# Reworking a minibinder against a bacterial RNA-binding protein

The target is a bacterial RNA-binding protein, or possibly one domain of it.

Target sequence: MAKRPRLPRPVPVKEVVRGILSPGDQDGLELRQQIRRVWEAVVPAALLSQARLVDLRRQELWVEVSSSPWAQELQFLKPKILAALDRALGPGKVKDLRVRVGKSSA

The starting design is an 86-residue minibinder: MSLFERIARAFTQEIIEFLGFDEAEIEFRLEPGGTAIAILRGDGLDVILEFYYDPFGGTLTLIARIKENGKEETFYFYLDLEELLQ

Co-folded model of the target and the binder:
Amino acid sequence: MAKRPRLPRPVPVKEVVRGILSPGDQDGLELRQQIRRVWEAVVPAALLSQARLVDLRRQELWVEVSSSPWAQELQFLKPKILAALDRALGPGKVKDLRVRVGKSSA
Amino acid sequence: MSLFERIARAFTQEIIEFLGFDEAEIEFRLEPGGTAIAILRGDGLDVILEFYYDPFGGTLTLIARIKENGKEETFYFYLDLEELLQ
């Protein structure tokens, strides 16, 4: 007779993650948190609700917006956003802001 | 392999070990937008694990659905990765 135990309510989520984080992973998480903070500080609230940060690859920050007019608004702000990121992170961390229009909505 | 994928696979392995799977079919998919799905079948169990990750917000959510003999239980787990950073 086999009896499967129930999944314990407190799966040790924090300890699983802590066990796999490397110093490089921690640096990457911290960088993304800094990017988010600059982004939220510079971008107007109306645009924040229509845009989300998607990825940082090869020093390019990818952002998805809900429509083409919002993409145009973000392109207008791009120099200001990149300048703020350079001031907060130092040069060479984010070289460009890439914008795409998303098809999915919440 | 991205951090998110490593996290999702490690949790999947922990659940496999906890549930005591001897012979399980495992399907793992990494979806666009910070989602991963693991499907486990074997030993009379069907298990679906859904992982949601926001790298810029630093949050991880796991939804585990375990079905056995027509009965399904759902478990929710949440982690703020910012709390792991000093």
């Amino acid at each position: 007779m086999a009896k499967r135990p129930r999944l314990p309510r407190p799966v040790p989520v924090k300890e699983v993650v802590r066990g796999i984080l490397s110093p490089g992973d921690q640096d990457g998480l911290e960088l993304r948190q800094q990017i988010r903070r600059v982004w939220e500080a510079v971008v107007p609230a109306a645009l924040l609700s229509q845009a989300r940060l998607v990825d940082l690859r090869r020093q390019e920050l990818w952002v998805e917006v809900s429509s083409s007019p919002w993409a145009q608004e973000l392109q207008f702000l791009k120099p200001k956003i990149l300048a703020a990121l350079d001031r907060a992170l130092g040069p060479g961390k984010v070289k460009d802001l890439r914008v795409r229009v998303g098809k999915s909505s919440a | 392999m991205s951090l998110f994928e490593r996290i999702a696979r490690a949790f999947t392995q922990e659940i496999i070990e906890f549930l005591g799977f001897d012979e399980a079919e495992i399907e793992f998919r990494l979806e666009p937008g910070g989602t991963a799905i693991a499907i486990l079948r074997g030993d009379g169990l069907d298990v679906i694990l859904e992982f949601y990750y926001d790298p810029f917000g630093g949050t991880l959510t796991l939804i585990a659905r375990i079905k056995e003999n027509g009965k399904e239980e759902t478990f929710y787990f949440y982690l703020d990765l910012e709390e792991l950073l000093q």

The binder's first helix lays L3, I7, A10 and F11 along a hydrophobic stretch of the target running from V11 to L29, while binder R6 forms a salt bridge with target D25. Binder F56 reaches from a loop into a patch made of target R32, I35, L53, V54, D55 and L61. The binder's fifth strand and tail add further packing and salt bridges.

All structures and binding effects described here come from computation, not from experiment.

## Trial 1: F11N/I66E

Against the starting design, F11N/I66E is predicted to leave binding about the same. In the first helix, the smaller, polar N11 still touches target V13 and V16 but loses the ring's contacts with V11 and V17. On the fourth strand, I66 had no stable contact, whereas E66 pairs with target R6 and rests against L7. Gain and loss may cancel, and the starting design remains the running best.

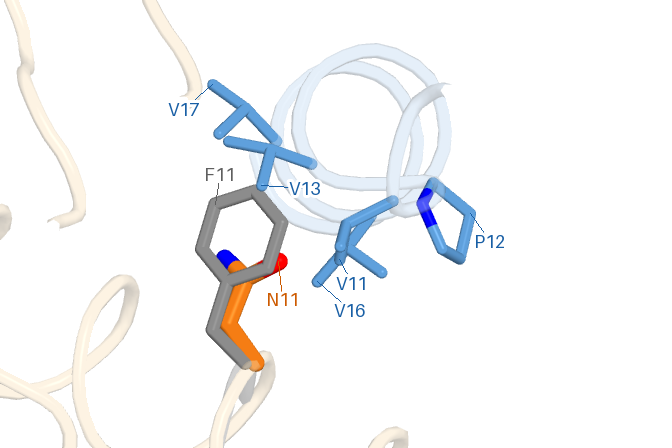
Binder F11N by target V11, V13, V16 and V17, with the old side chain gray, the new one orange and target residues blue. Only one of the repeated predictions is pictured each time, with dashes for its possible hydrogen bonds; some don't hold up in repeat predictions, and the text doesn't count them.

## Trial 2: L3N/L45E/L85H

The prediction for L3N/L45E/L85H is a far worse binder. Binder L3 had covered target L21, D25 and L29, and L85 in the tail had lain against target Q26, L29 and E30. L45, on the third strand, made no lasting contact. The variant has no reliable modelled placement, so its contacts cannot be read. Making these leucines polar could weaken either the interface or the fold. The substitutions are dropped.

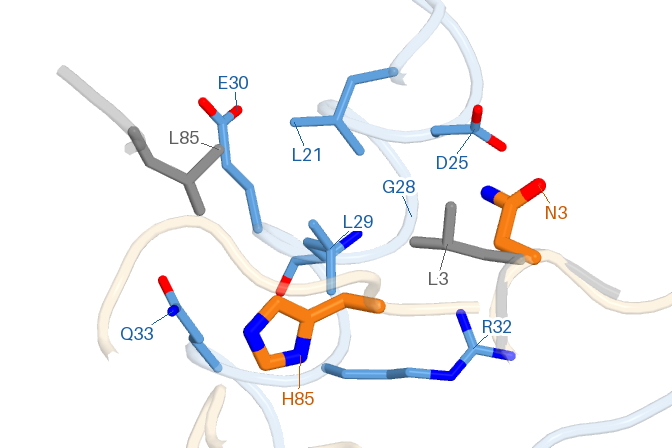
Binder L3N and L85H, laid onto the earlier pose, by target L21, D25, L29 and E30.

## Trial 3: L3N/E68Q/L85M

L3N/E68Q/L85M is expected to lower affinity for the target sharply. Again the complex cannot be modelled with confidence. M85 keeps the tail hydrophobic, and E68, on the fourth strand, had no stable contact to lose. Suspicion falls on L3N, shared with the previous trial, although both variants also replace L85. Nothing is kept.

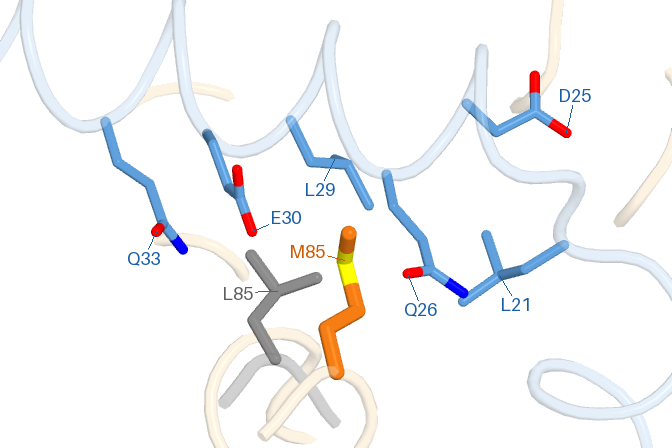
Binder L85M, laid onto the earlier pose, by target Q26, L29 and E30.

## Trial 4: F11L

Against the running best, F11L is predicted to make a better binder. L11 keeps target V13 and V16 and gives up V11 and V17, while binder R6 loses its hydrogen bond to the backbone of target I20. Contacts alone do not explain the gain. Leucine may fit beside the valines more easily than a ring, while burying more nonpolar surface than asparagine. F11L is carried forward.

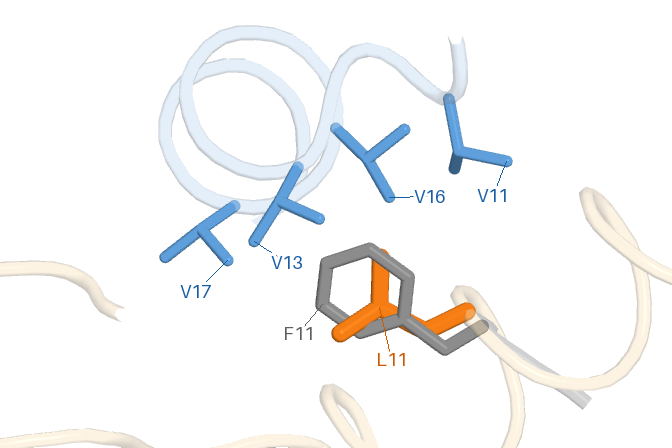
Binder F11L by target V11, V13, V16 and V17.

## Trial 5: L11F/E73L

With L11F/E73L, the modelled result is a far worse binder. The restored ring regains target V17, and binder R6 recovers its hydrogen bond. Position 73, on the fifth strand, has no stable contact as either residue. Undoing F11L presumably contributes, but the contacts do not account for so large a drop. The running best keeps L11 and E73.

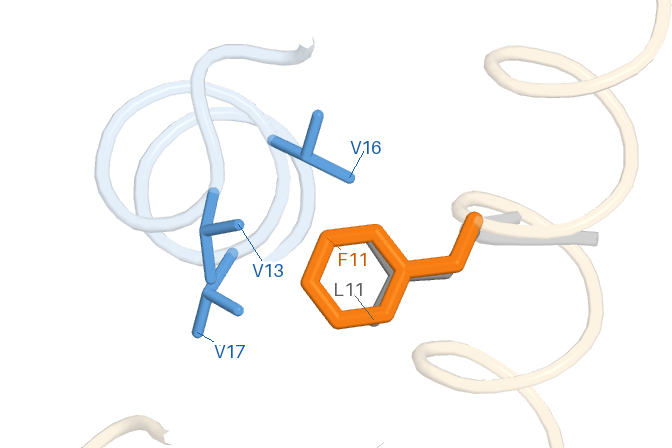
Binder L11F by target V13, V16 and V17.

## Trial 6: G58N

G58N is expected to leave affinity essentially intact. On the fourth strand, G58 only grazed target Q33. Asparagine supplies a side chain that rests on target L29 and hydrogen-bonds to its backbone. The new bond brings no clear benefit, perhaps because the amide must shed water to form it. The running best is unchanged.

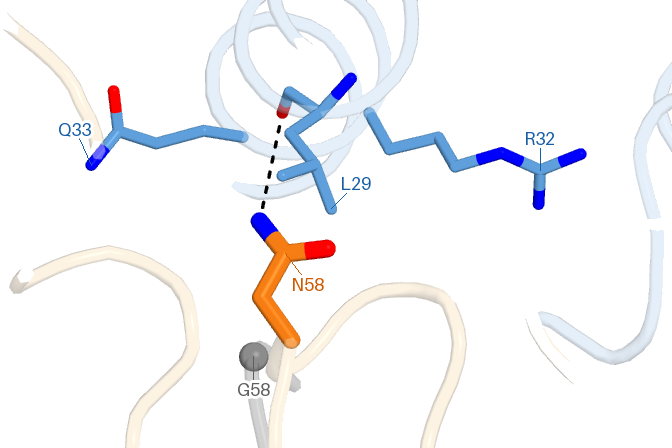
Binder G58N by target L29, R32 and Q33.

## Trial 7: R6D/F77N

Against the running best, R6D/F77N is predicted to give a much poorer binder. Binder R6 had leaned on target I20 and paired with D25. The short, acidic D6 hardly reaches I20 and cannot form that salt bridge. On the fifth strand, N77 keeps target V13 but loses the ring's contact with P8. Either loss could be responsible, and both substitutions are dropped.

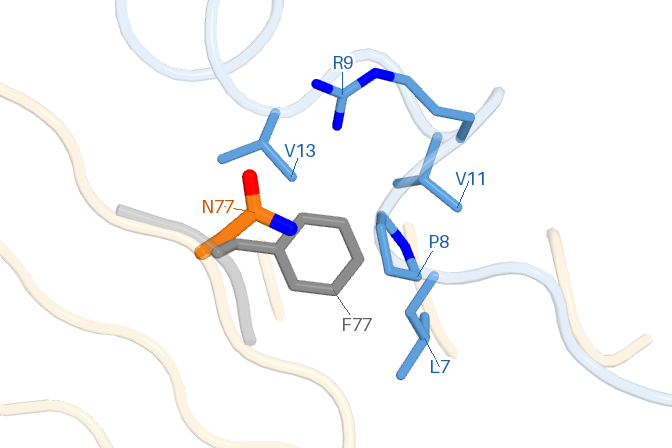
Binder F77N by target P8, V11 and V13.

## Trial 8: G58N/K71E/E73G

G58N/K71E/E73G is probably a neutral change, according to the prediction. N58 again bonds to the backbone of target L29. On the fifth strand, E71 gains a contact with target P5 that lysine lacked, and position 73 still has no stable partner. The glutamate there appears dispensable in this design. The running best stays.

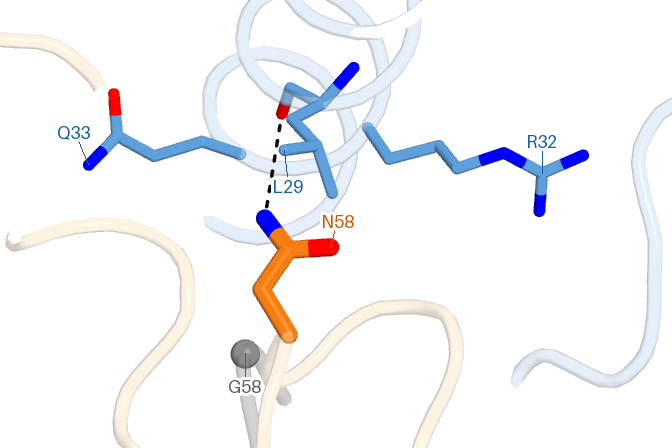
Binder G58N by target L29, R32 and Q33.

## Trial 9: L3K/E14Q

L3K/E14Q is expected to lower affinity greatly. K3 gains a hydrogen bond to target S22 and a salt bridge with D25, but abandons L21 and L29, and binder R6 loses its own bridge to D25. Further along the helix, Q14 keeps target V16 but loses P12. As with both L3N variants, the result suggests that position 3 needs hydrophobic bulk, though no trial changes it alone. The pair is discarded.

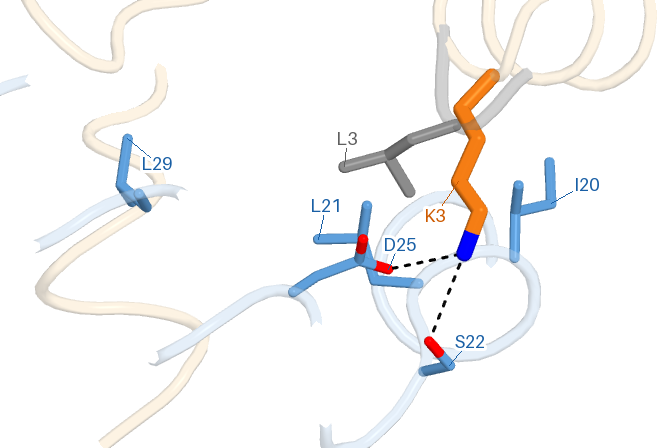
Binder L3K by target L21, S22, D25 and L29.

## Trial 10: F56M/F75H

Against the running best, F56M/F75H is predicted to improve binding. M56 covers the same patch as the ring did, target R32, I35, L53, V54, D55 and L61, and its backbone hydrogen-bonds to target R36. On the fifth strand, F75 had touched target P8, whereas H75 lies against L7 and bonds to its backbone. Methionine's flexibility or histidine's polar ring could explain the gain. Both are carried forward.

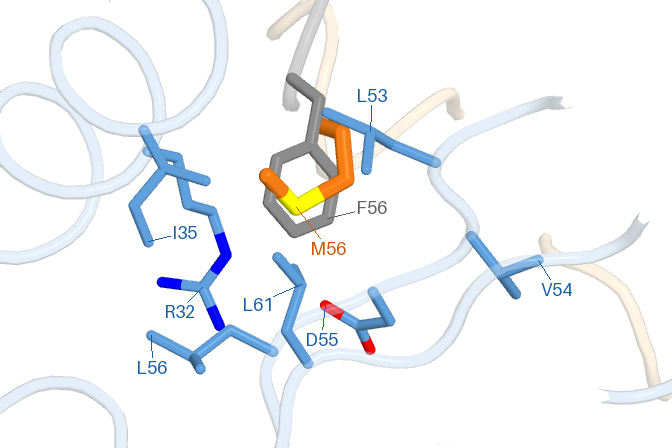
Binder F56M by target R32, I35, L53, V54, D55 and L61.

## Trial 11: N69G/E82D

The computed verdict on N69G/E82D is a probably neutral change. Loop position 69 has no stable contact before or after. In the tail, the shorter D82 loses a hydrogen bond to target Q33 but still touches it and keeps the salt bridge with R36. Either acid seems to serve, and the running best stands.

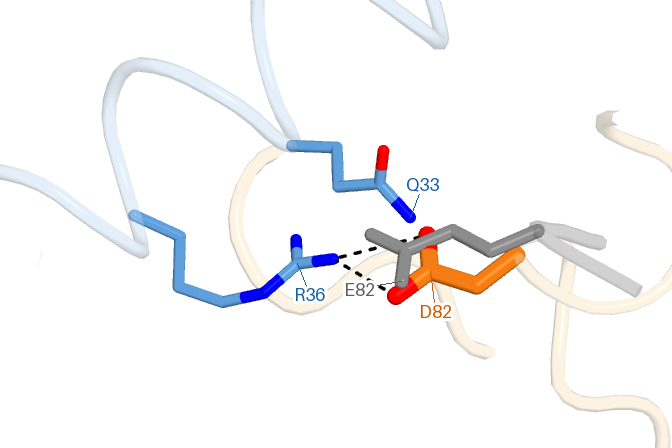
Binder E82D by target Q33 and R36.

## Trial 12: G57K/F77Y

G57K/F77Y is expected to raise affinity. Loop residue K57 only brushes target R36, as glycine did. Y77 keeps the ring's contacts with target V11 and V13, trades L7 for P10, and hydrogen-bonds to the backbone of V11. Binder E68 also gains a salt bridge with target R6. Tyrosine plausibly suits a nonpolar surface with exposed backbone, but its effect is not isolated. Both substitutions join the running best.

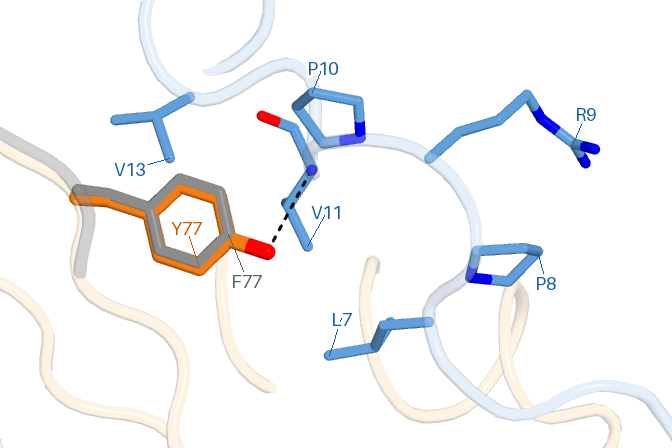
Binder F77Y by target L7, P10, V11 and V13.

## Trial 13: F21Q/E73D/H75D

Against the running best, F21Q/E73D/H75D is predicted to leave binding much as it was. Loop residue Q21 loses the ring's faint contact with target R4. D73 preserves the salt bridge that E73 now makes with target R6, with less packing, and D75 only skims target R6 and L7, the residue on which histidine rested. This edge of the interface appears tolerant. None of the changes is kept.

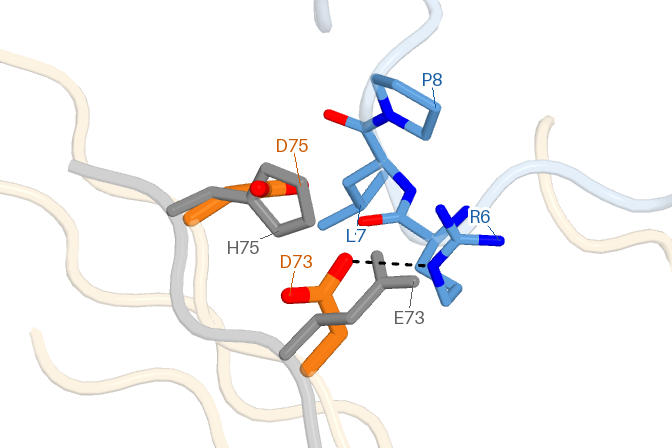
Binder E73D and H75D by target R6, L7 and P8.

## Trial 14: M56Q

For M56Q, the prediction is a far worse binder. Q56 keeps the backbone bond to target R36 and the contact with L53, and picks up R52, but loses R32, I35, V54, D55 and L61. Glutamine is close to methionine in size, so the likely cause is a polar amide that fits poorly against a largely nonpolar patch. M56 stays.

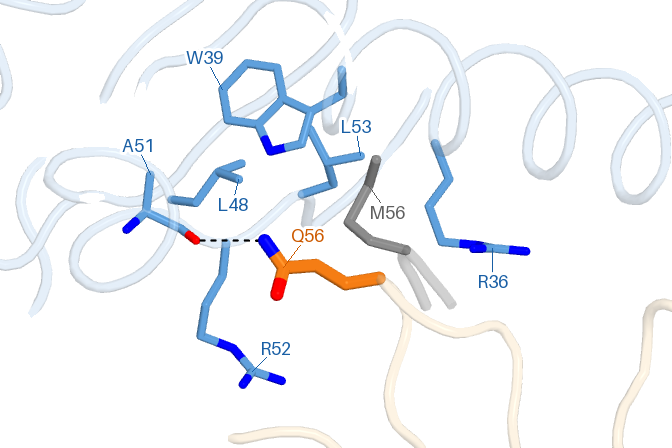
Binder M56Q, with the old binder laid onto the new pose, by target R36, R52 and L53.

## Trial 15: F18E/A24P/G58N

F18E/A24P/G58N is expected to strengthen binding. In the first helix, F18 had lain across target L7, P8 and R9, and E18 exchanges that packing for a salt bridge with R9. P24 has no stable contact, like the alanine before it, but may stiffen its loop. N58 bonds to the backbone of target L29. G58N was neutral alone in an earlier design, which points toward the other substitutions or the combination. All are carried forward.

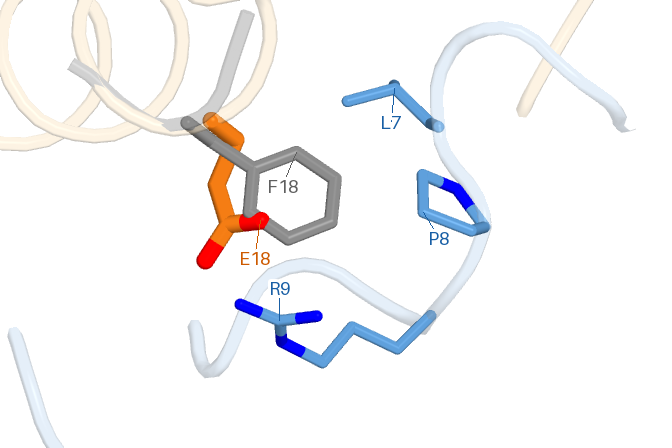
Binder F18E by target L7, P8 and R9.

## Trial 16: Y53I/M56I

Against the running best, Y53I/M56I is predicted to make a poorer binder. On the third strand, I53 loses tyrosine's slight contact with target L29. I56 holds target L53, V54 and D55 and leans on R36, but misses R32, I35 and L61. The short, branched isoleucine may lack the reach of methionine or phenylalanine, although Y53I could also contribute. Both are dropped.

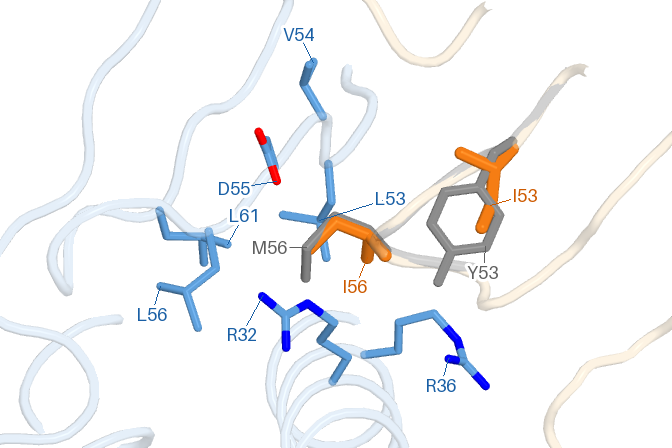
Binder M56I and Y53I by target R32, R36, L53, V54, D55 and L61.

## Trial 17: L79E/L81I

The modelled outcome of L79E/L81I is a worse binder. On the fifth strand, E79 still touches target V13 and K14 but loses V17 and forms no salt bridge with the lysine. In the tail, I81 keeps target L29 and adds V17. Placing a charge beside the valines is the likelier cost, though the effects are not separated. The running best is retained.

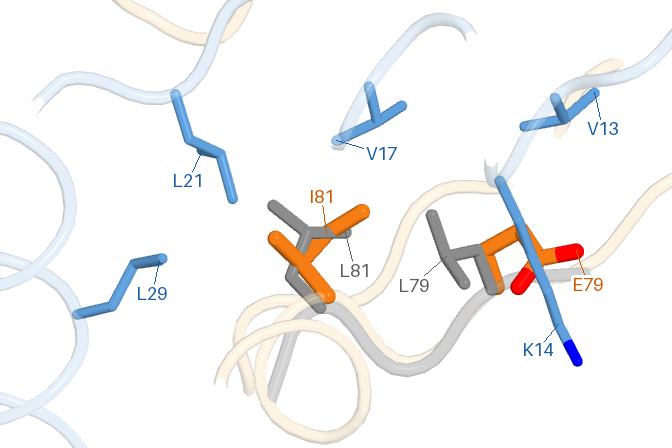
Binder L79E and L81I by target V13, K14, V17 and L29.

## The final design and what the target favors

The best design overall comes from trial 15 and carries F11L/F18E/A24P/F56M/G57K/G58N/F75H/F77Y. It is predicted to bind far better than the start, with a confidently modelled interface.

Final sequence: MSLFERIARALTQEIIEELGFDEPEIEFRLEPGGTAIAILRGDGLDVILEFYYDPMKNTLTLIARIKENGKEETHYYYLDLEELLQ

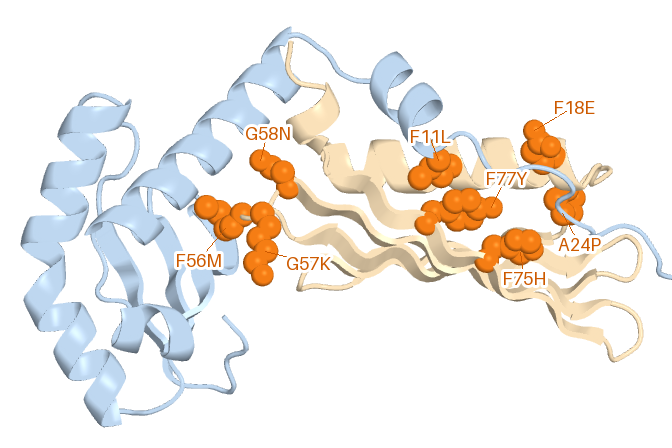
The final complex, with the target pale blue, the binder pale orange and side chains that differ from the start as orange spheres.

The predictions favor hydrophobic coverage of two target surfaces. The patch around target I35, L53 and L61 suits a long nonpolar side chain at binder position 56, with methionine in the best design. The helical stretch from target V13 to L29 is covered by binder L3, I7, L11, L79, L84 and L85. The clearest evidence, from single substitutions, supports leucine over phenylalanine at binder position 11 and methionine over glutamine at 56.

Around these surfaces, the predictions favor polar partners, though the evidence comes from combined substitutions. Binder R6 pairs with target D25, binder Y77 combines ring packing with a bond to the backbone of target V11, and acids at binder positions 18 and 82 meet target R9 and R36. Binder positions 73 and 75 appear more forgiving.

The predictions argue against polar residues at binder positions 3, 56 and 79, and against the combined loss of binder R6 and the ring at 77. On this target, an added hydrogen bond or salt bridge is no assurance of better predicted binding, especially when it displaces packing on the main hydrophobic surfaces.